A binder for this site on a bacterial lipocalin-like domain-containing protein has to cover hydrophobic side chains spread over helices and strands while accommodating the charged and polar groups among them. The candidate is a minibinder of 94 residues that meets the site with two helices and adjoining loops. All structures here are models, so every effect on binding is a prediction rather than a measurement.

Target sequence: MARVNILNEVSNGTSGEWKLCFQWCEYVYDDGSTENGYRFIWRKPDNTLQAARGQARIPSFEDMQELILLATRDGWLITVEKKLL

Starting binder sequence: SLLFLPKTVFSQVKKPKTLAEAEILREEIAYGFIVVVVLEDLLKQAEKELAEGGISPSTGLTKKEVKRYRRELKILERKLKIAKKYLKEFEAAQ

The starting binder is the initial running best, and each design is made from, and compared with, the running best of the moment. Replacement positions always refer to the binder.

The first design replaces L with I at position 42, and computed binding stays about level. In helix 1, leucine rests against target F40; isoleucine keeps that contact and also reaches target Y38. The two hydrophobic isomers appear to serve similarly, and the running best retains leucine.

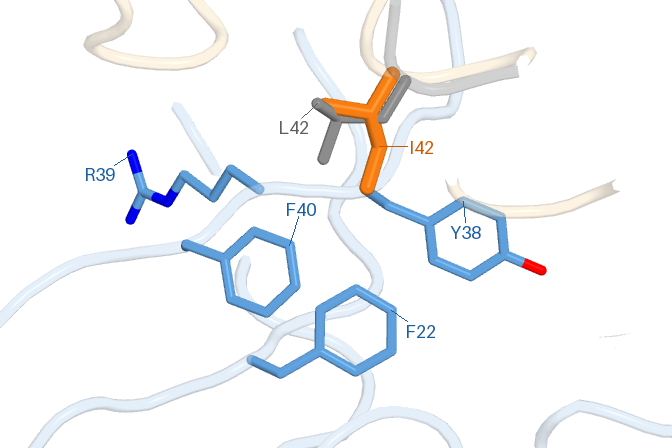
L to I at position 42, with the old side chain in gray, the new one in orange and target F22, Y38, R39 and F40 in blue. The close-ups each come from a single predicted structure, whose polar contacts are dashed; the text counts only contacts that most of the models share.

Combining K to E at position 7, F to I at 33, V to W at 35 and L to Y at 39 sends computed binding sharply down. No reliable bound arrangement emerges. Binder V35 and L39 ordinarily fit against target I68 and its neighbors, where larger rings may not fit, and E7 could repel target E66, but these possibilities cannot be separated.

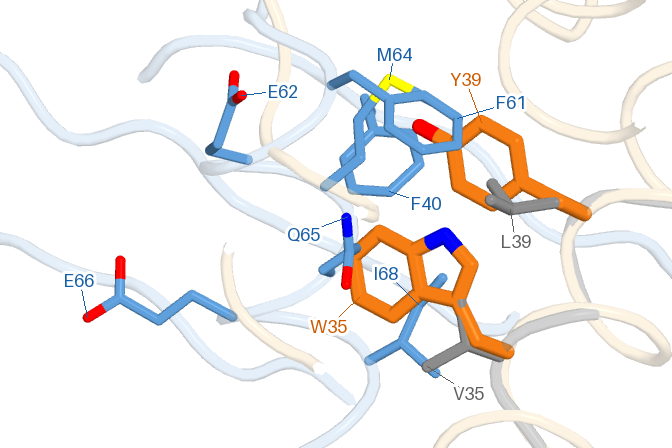
V to W at position 35 and L to Y at 39, overlaid on the earlier pose, with target F40, F61, M64, Q65 and I68.

On its own, K to Y at position 7 is expected to hurt. The tyrosine lies against target E66, L69 and L70, but this loop loses its backbone hydrogen bond to E66, and binder L5 gives up L69 and L70. The ring may simply displace existing packing.

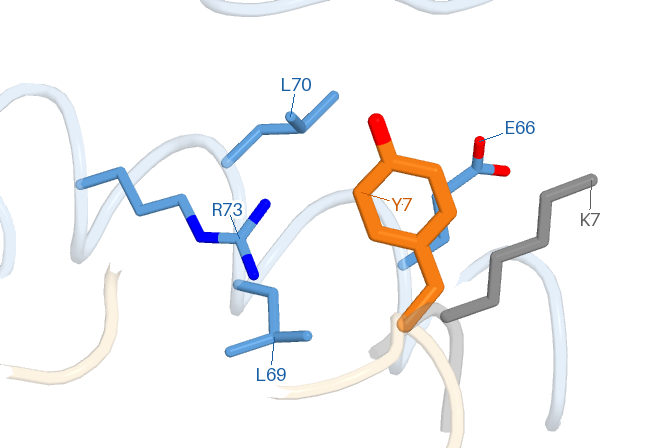
K to Y at position 7, beside target E66, L69, L70 and R73.

With Y to I at position 69, computed binding goes up substantially. This helix 2 residue still touches target M64 but no longer hydrogen bonds to the backbone of target P59, a role that binder R68 takes over. A compact, branched side chain may fit these surroundings better, although the contacts hardly explain so large a gain. This design becomes the running best.

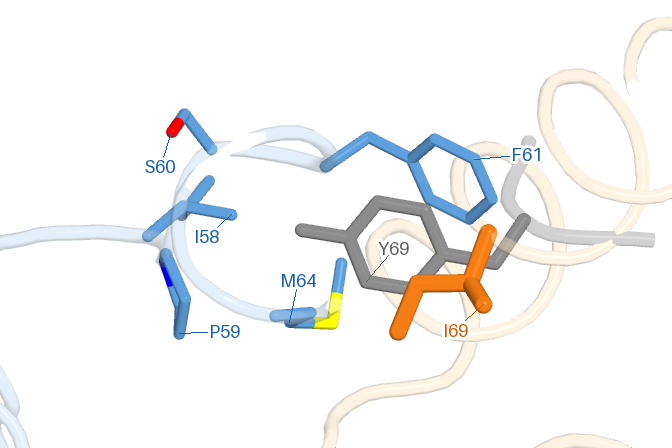
Y to I at position 69, with target I58, P59, F61 and M64.

Replacing R with Q at position 68 makes little difference to computed binding. Glutamine drops the hydrogen bond from helix 2 to the target P59 backbone and finds no lasting partner, which suggests that the bond contributes little. R68 stays.

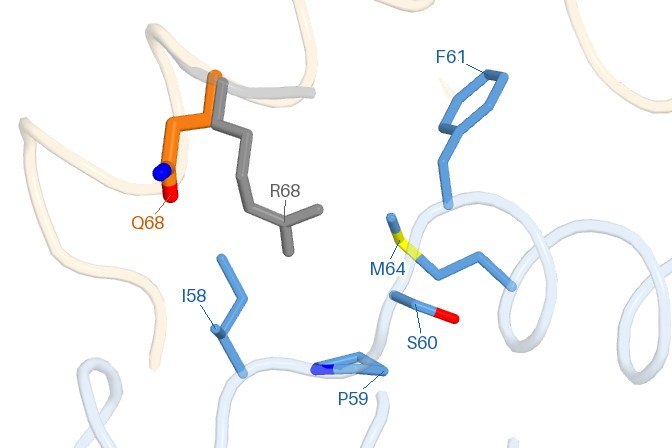
R to Q at position 68, near target P59, S60 and F61.

Computed binding goes down with I to M at position 69. Both side chains touch target M64, and binder I34 even gains contact with target V80, so the contacts leave the decline unexplained. One possibility is that flexible methionine costs more to hold in place.

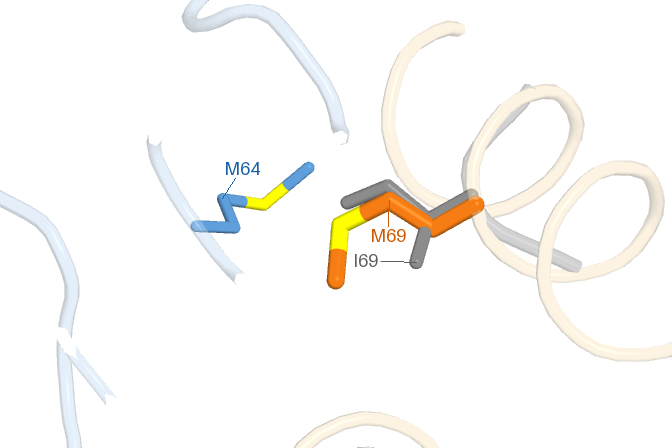
I to M at position 69, next to target M64.

A design with P to Y at position 6, L to W at 42, Q to H at 45 and S to W at 58 is expected to hurt severely. The binder cannot be placed with confidence. In the running best, L42 sits against target Y38 and F40, Q45 hydrogen bonds to target E35, and the loop backbone at S58 bonds to target Y27. Added bulk may crowd this strand surface, though no single replacement can be blamed.

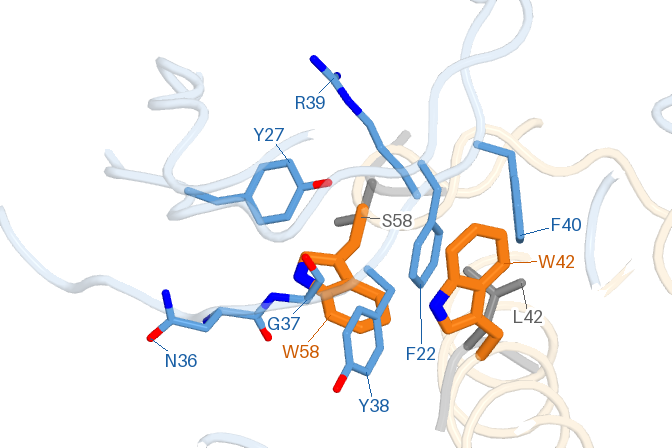
L to W at position 42 and S to W at 58, superimposed on the earlier pose, with target F22, Y27, Y38 and F40.

When V to Y at position 9, D to F at 41, E to N at 49 and E to Y at 72 come together, computed binding drops steeply. Again the modeled complex is too uncertain to interpret. Beforehand, binder V9 bonds through its backbone to target Q65, D41 touches target Y38 and E72 touches target F61. Rings at these sites may cost more than is gained by removing binder E49's charge near target E35.

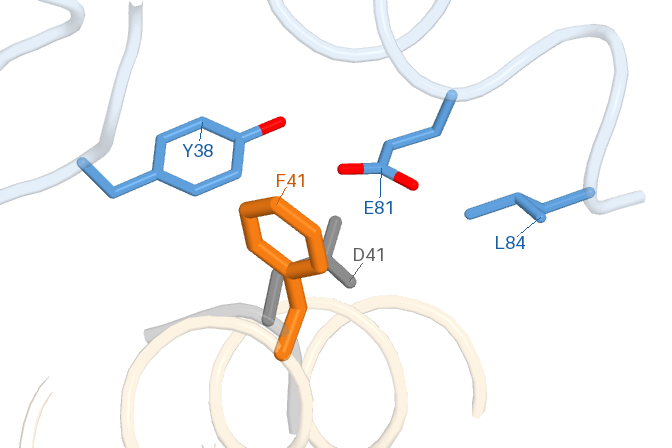
D to F at position 41, placed on the earlier pose, with target Y38, E81 and L84.

E to Q at position 65 leaves computed binding essentially unchanged. Acid and amide both lie against target I58 from helix 2, so the charge seems dispensable in this setting. Binder L76 loses touch with target F61 at no evident cost, and the replacement is not kept.

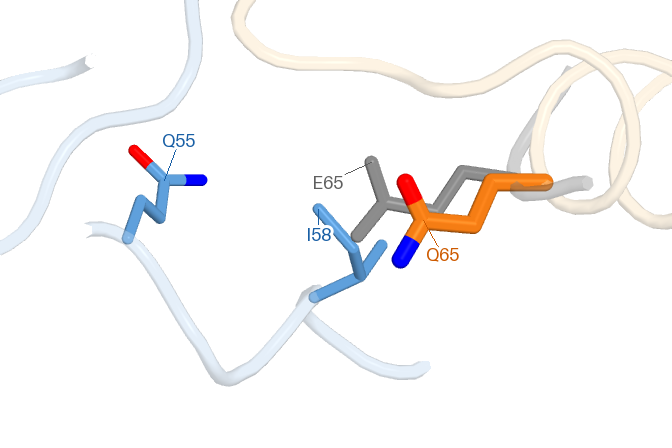
E to Q at position 65, alongside target Q55 and I58.

Together, K to W at position 7, V to F at 38, E to K at 49 and I to V at 69 are expected to hurt. Some local changes look attractive: K49 turns a like-charge approach to target E35 into a salt bridge, F38 adds target V80 to its hydrophobic neighbors, and V69 still meets target M64. However, hydrogen bonds to target E66, Y27 and P59 disappear, as does binder V35's contact with target I68. The combined losses may outweigh the gains.

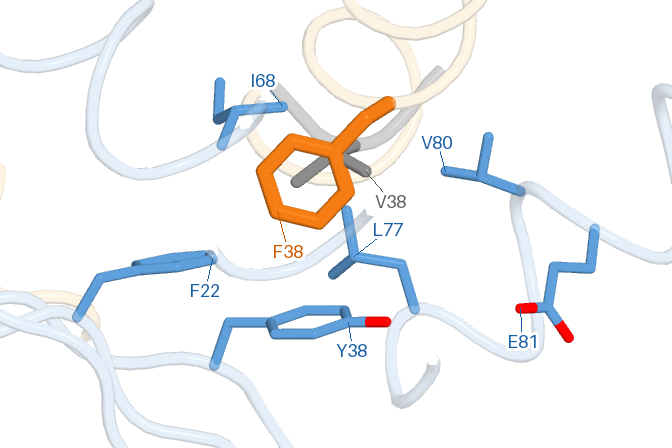
V to F at position 38, among target F22, Y38, I68, L77 and V80.

Computed binding holds steady with V to A at position 9. This loop residue hydrogen bonds to target Q65 through its backbone, which alanine can also do. The bond between binder K7 and target E66 is lost, suggesting that its loss alone does not explain the earlier declines. Valine is retained.

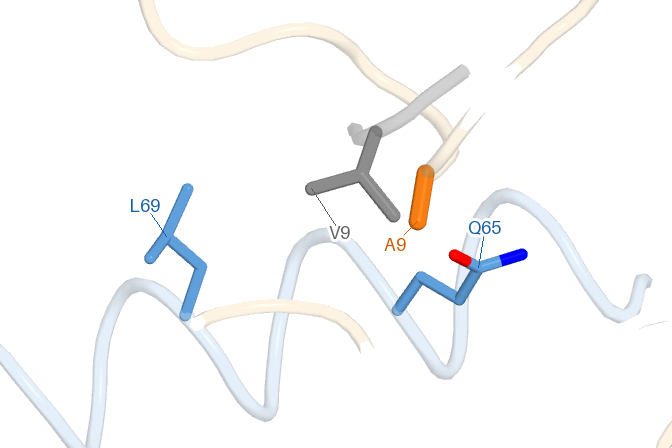
V to A at position 9, with target Q65 and L69.

K to S at position 48 is expected to be neutral. Lysine in helix 1 forms a salt bridge with target E35, whereas serine makes no persistent contact. Such a charge pair may barely repay the cost of shedding water. The running best is unchanged.

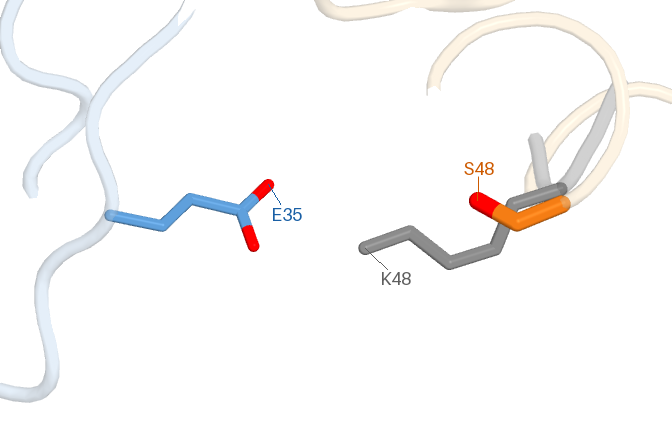
K to S at position 48, near target E35.

L to Y at position 42 is expected to help. The partners remain target Y38 and F40, but a flat ring plausibly covers these aromatic strand residues better than leucine or isoleucine does. Size alone may not suffice, since tryptophan here belongs to an earlier, strongly unfavorable combination. Although contacts from binder R68 and L76 fall away, Y42 joins I69 in the running best.

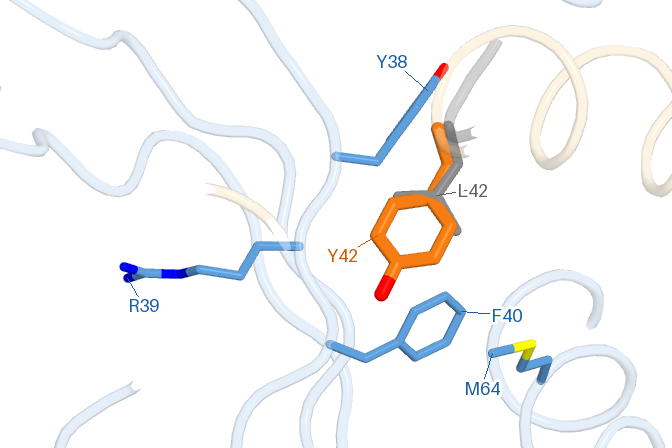
L to Y at position 42, beside target Y38, R39, F40 and M64.

A design carrying Y to L at position 31, F to Y at 33, Q to N at 45 and L to I at 76 has about the same computed binding. L31 keeps target L69 but loses T72, Y33 extends from target L84 to L85, and I76 sits closer to target F61. Position 45 only grazes the target either way. Small gains and losses may cancel, and none of these replacements is carried forward.

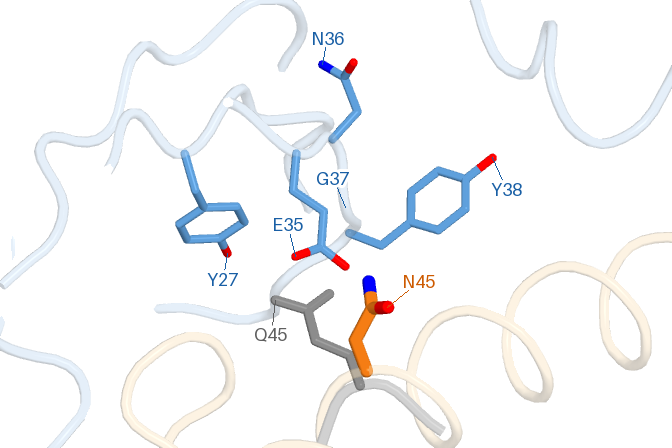
Q to N at position 45, with target Y27, E35, N36, G37 and Y38.

With K to Q at position 7, A to R at 30, F to E at 33 and I to Y at 69, computed binding goes up. Where alanine has no stable contact, R30 reaches from helix 1 to form a salt bridge with target E81. Q7 preserves the backbone bond to target E66, and E33 still touches target L84. Y69 keeps target M64, trades F61 for I58 and bonds to the P59 backbone.

The salt bridge is a plausible contributor, but no design isolates it. Tyrosine's return at position 69 may be tolerated in the new setting or offset by its companions. All four replacements enter the running best.

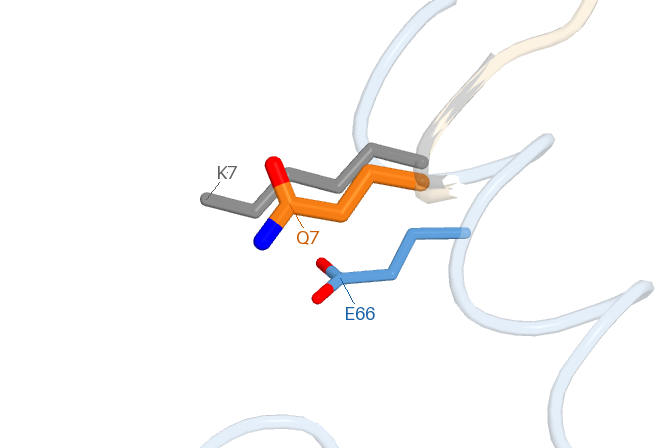
K to Q at position 7, next to target E66.

Changing V to K at position 37 has no appreciable effect on computed binding. Both residues reach from helix 1 to target V80 and L84, and lysine's hydrocarbon stem can presumably stand in for valine while its charge stays in water. V37 remains.

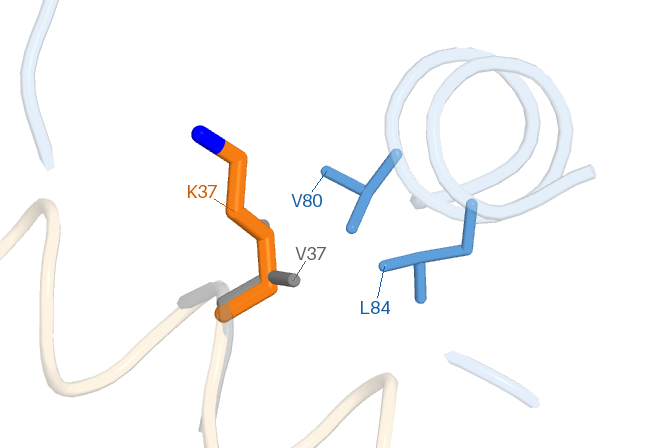
V to K at position 37, alongside target V80 and L84.

The combination of L to S at position 39, E to Y at 49, E to D at 65 and L to K at 73 is expected to hurt greatly. S39 keeps target F61 and M64 but no longer reaches F40 or I68, while K73 brings a charged residue against F61. D65 pairs with target R57 in place of R53, and Y49 finds no regular partner. The binder shifts and loses its salt bridge to target E81. Weaker hydrophobic packing is a likely cause, though the effects are entangled.

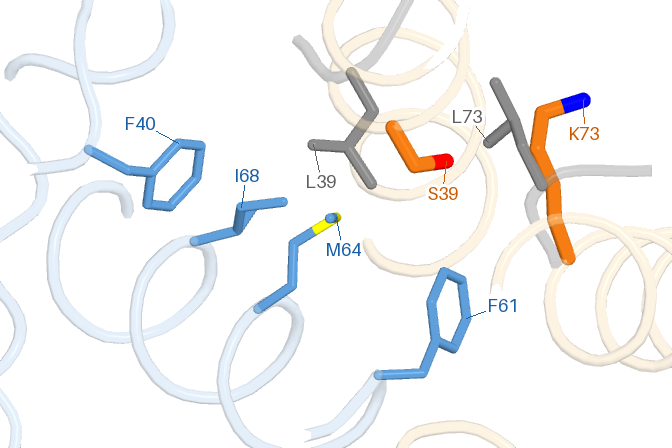
L to S at position 39 and L to K at 73, with target F40, F61, M64 and I68.

L to D at position 73 takes computed binding far down. Leucine in helix 2 lies against target F61, whereas aspartate makes no sustained contact. The binder moves, giving up loop contacts with target E62 and E66. A short carboxylate probably cannot sit beside the nonpolar ring without losing hydration, an interpretation also consistent with the design containing K73.

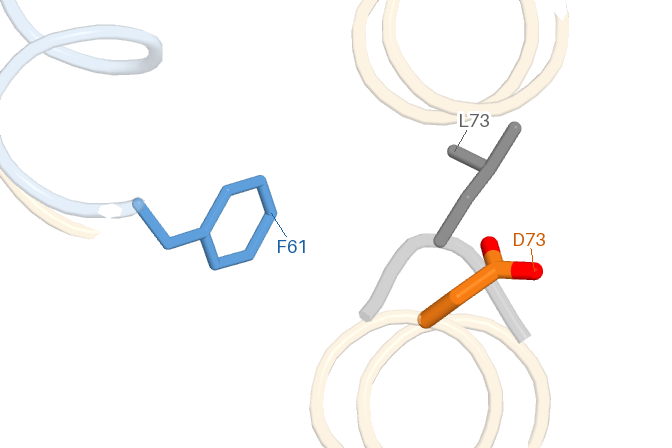
L to D at position 73, near target F61.

For Y to W at position 31, V to M at 38, I to S at 55 and G to W at 60, computed binding goes down by a wide margin. W31 adds a hydrogen bond to target T72, but the binder settles differently, with M38 exchanging target L77 and V80 for F40 and L84. In the loop, S55 loses contact with target R53, and W60 touches target R57 instead of bonding to R53 through its backbone. Loop distortion or crowding at position 38 could be responsible.

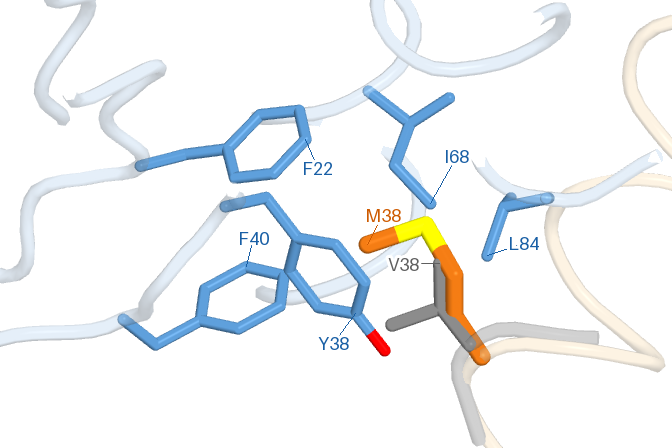
V to M at position 38, with the earlier binder overlaid on the new pose, among target F22, Y38, F40, I68 and L84.

The best design overall differs from the start by K to Q at position 7, A to R at 30, F to E at 33 and L to Y at 42, with position 69 back at tyrosine. Its computed binding is far above that of the start, and its interface is modeled with confidence.

Final binder sequence: SLLFLPQTVFSQVKKPKTLAEAEILREEIRYGEIVVVVLEDYLKQAEKELAEGGISPSTGLTKKEVKRYRRELKILERKLKIAKKYLKEFEAAQ

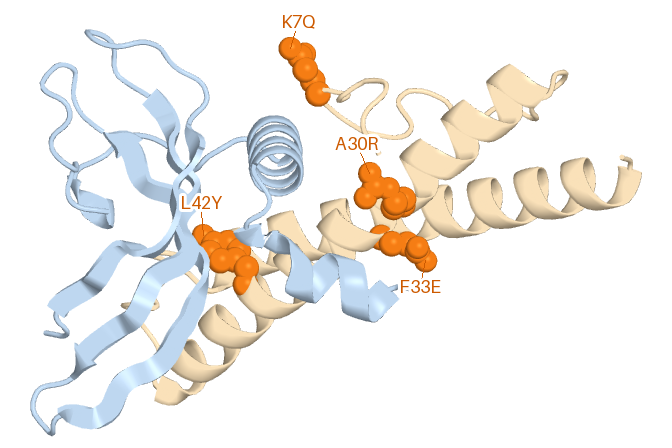
The whole final complex, with the target in pale blue, the binder in pale orange and side chains that differ from the start as orange spheres.

For this target, the predictions favor a closely fitted hydrophobic face. Binder V35, V38 and L39 supply modest aliphatic side chains around target I68, Y42 offers a ring to target Y38 and F40, and L73 covers target F61. Single replacements support the choices at 42 and 73, while the evidence at 35, 38 and 39 comes from combinations. At position 69, beside target M64, isoleucine leads tyrosine and methionine in direct comparisons, although the best design carries tyrosine.

Around this face, the favored design pairs binder R30 with target E81 and keeps small loop residues, S58 and G60, whose backbones bond to target Y27 and R53. Binder positions 9, 37, 48, 65 and 68 tolerate the single replacements tried. The predictions argue against tyrosine at position 7, against introducing several bulky side chains at once where the fit is already close, and, most clearly, against an acidic residue at position 73 facing target F61.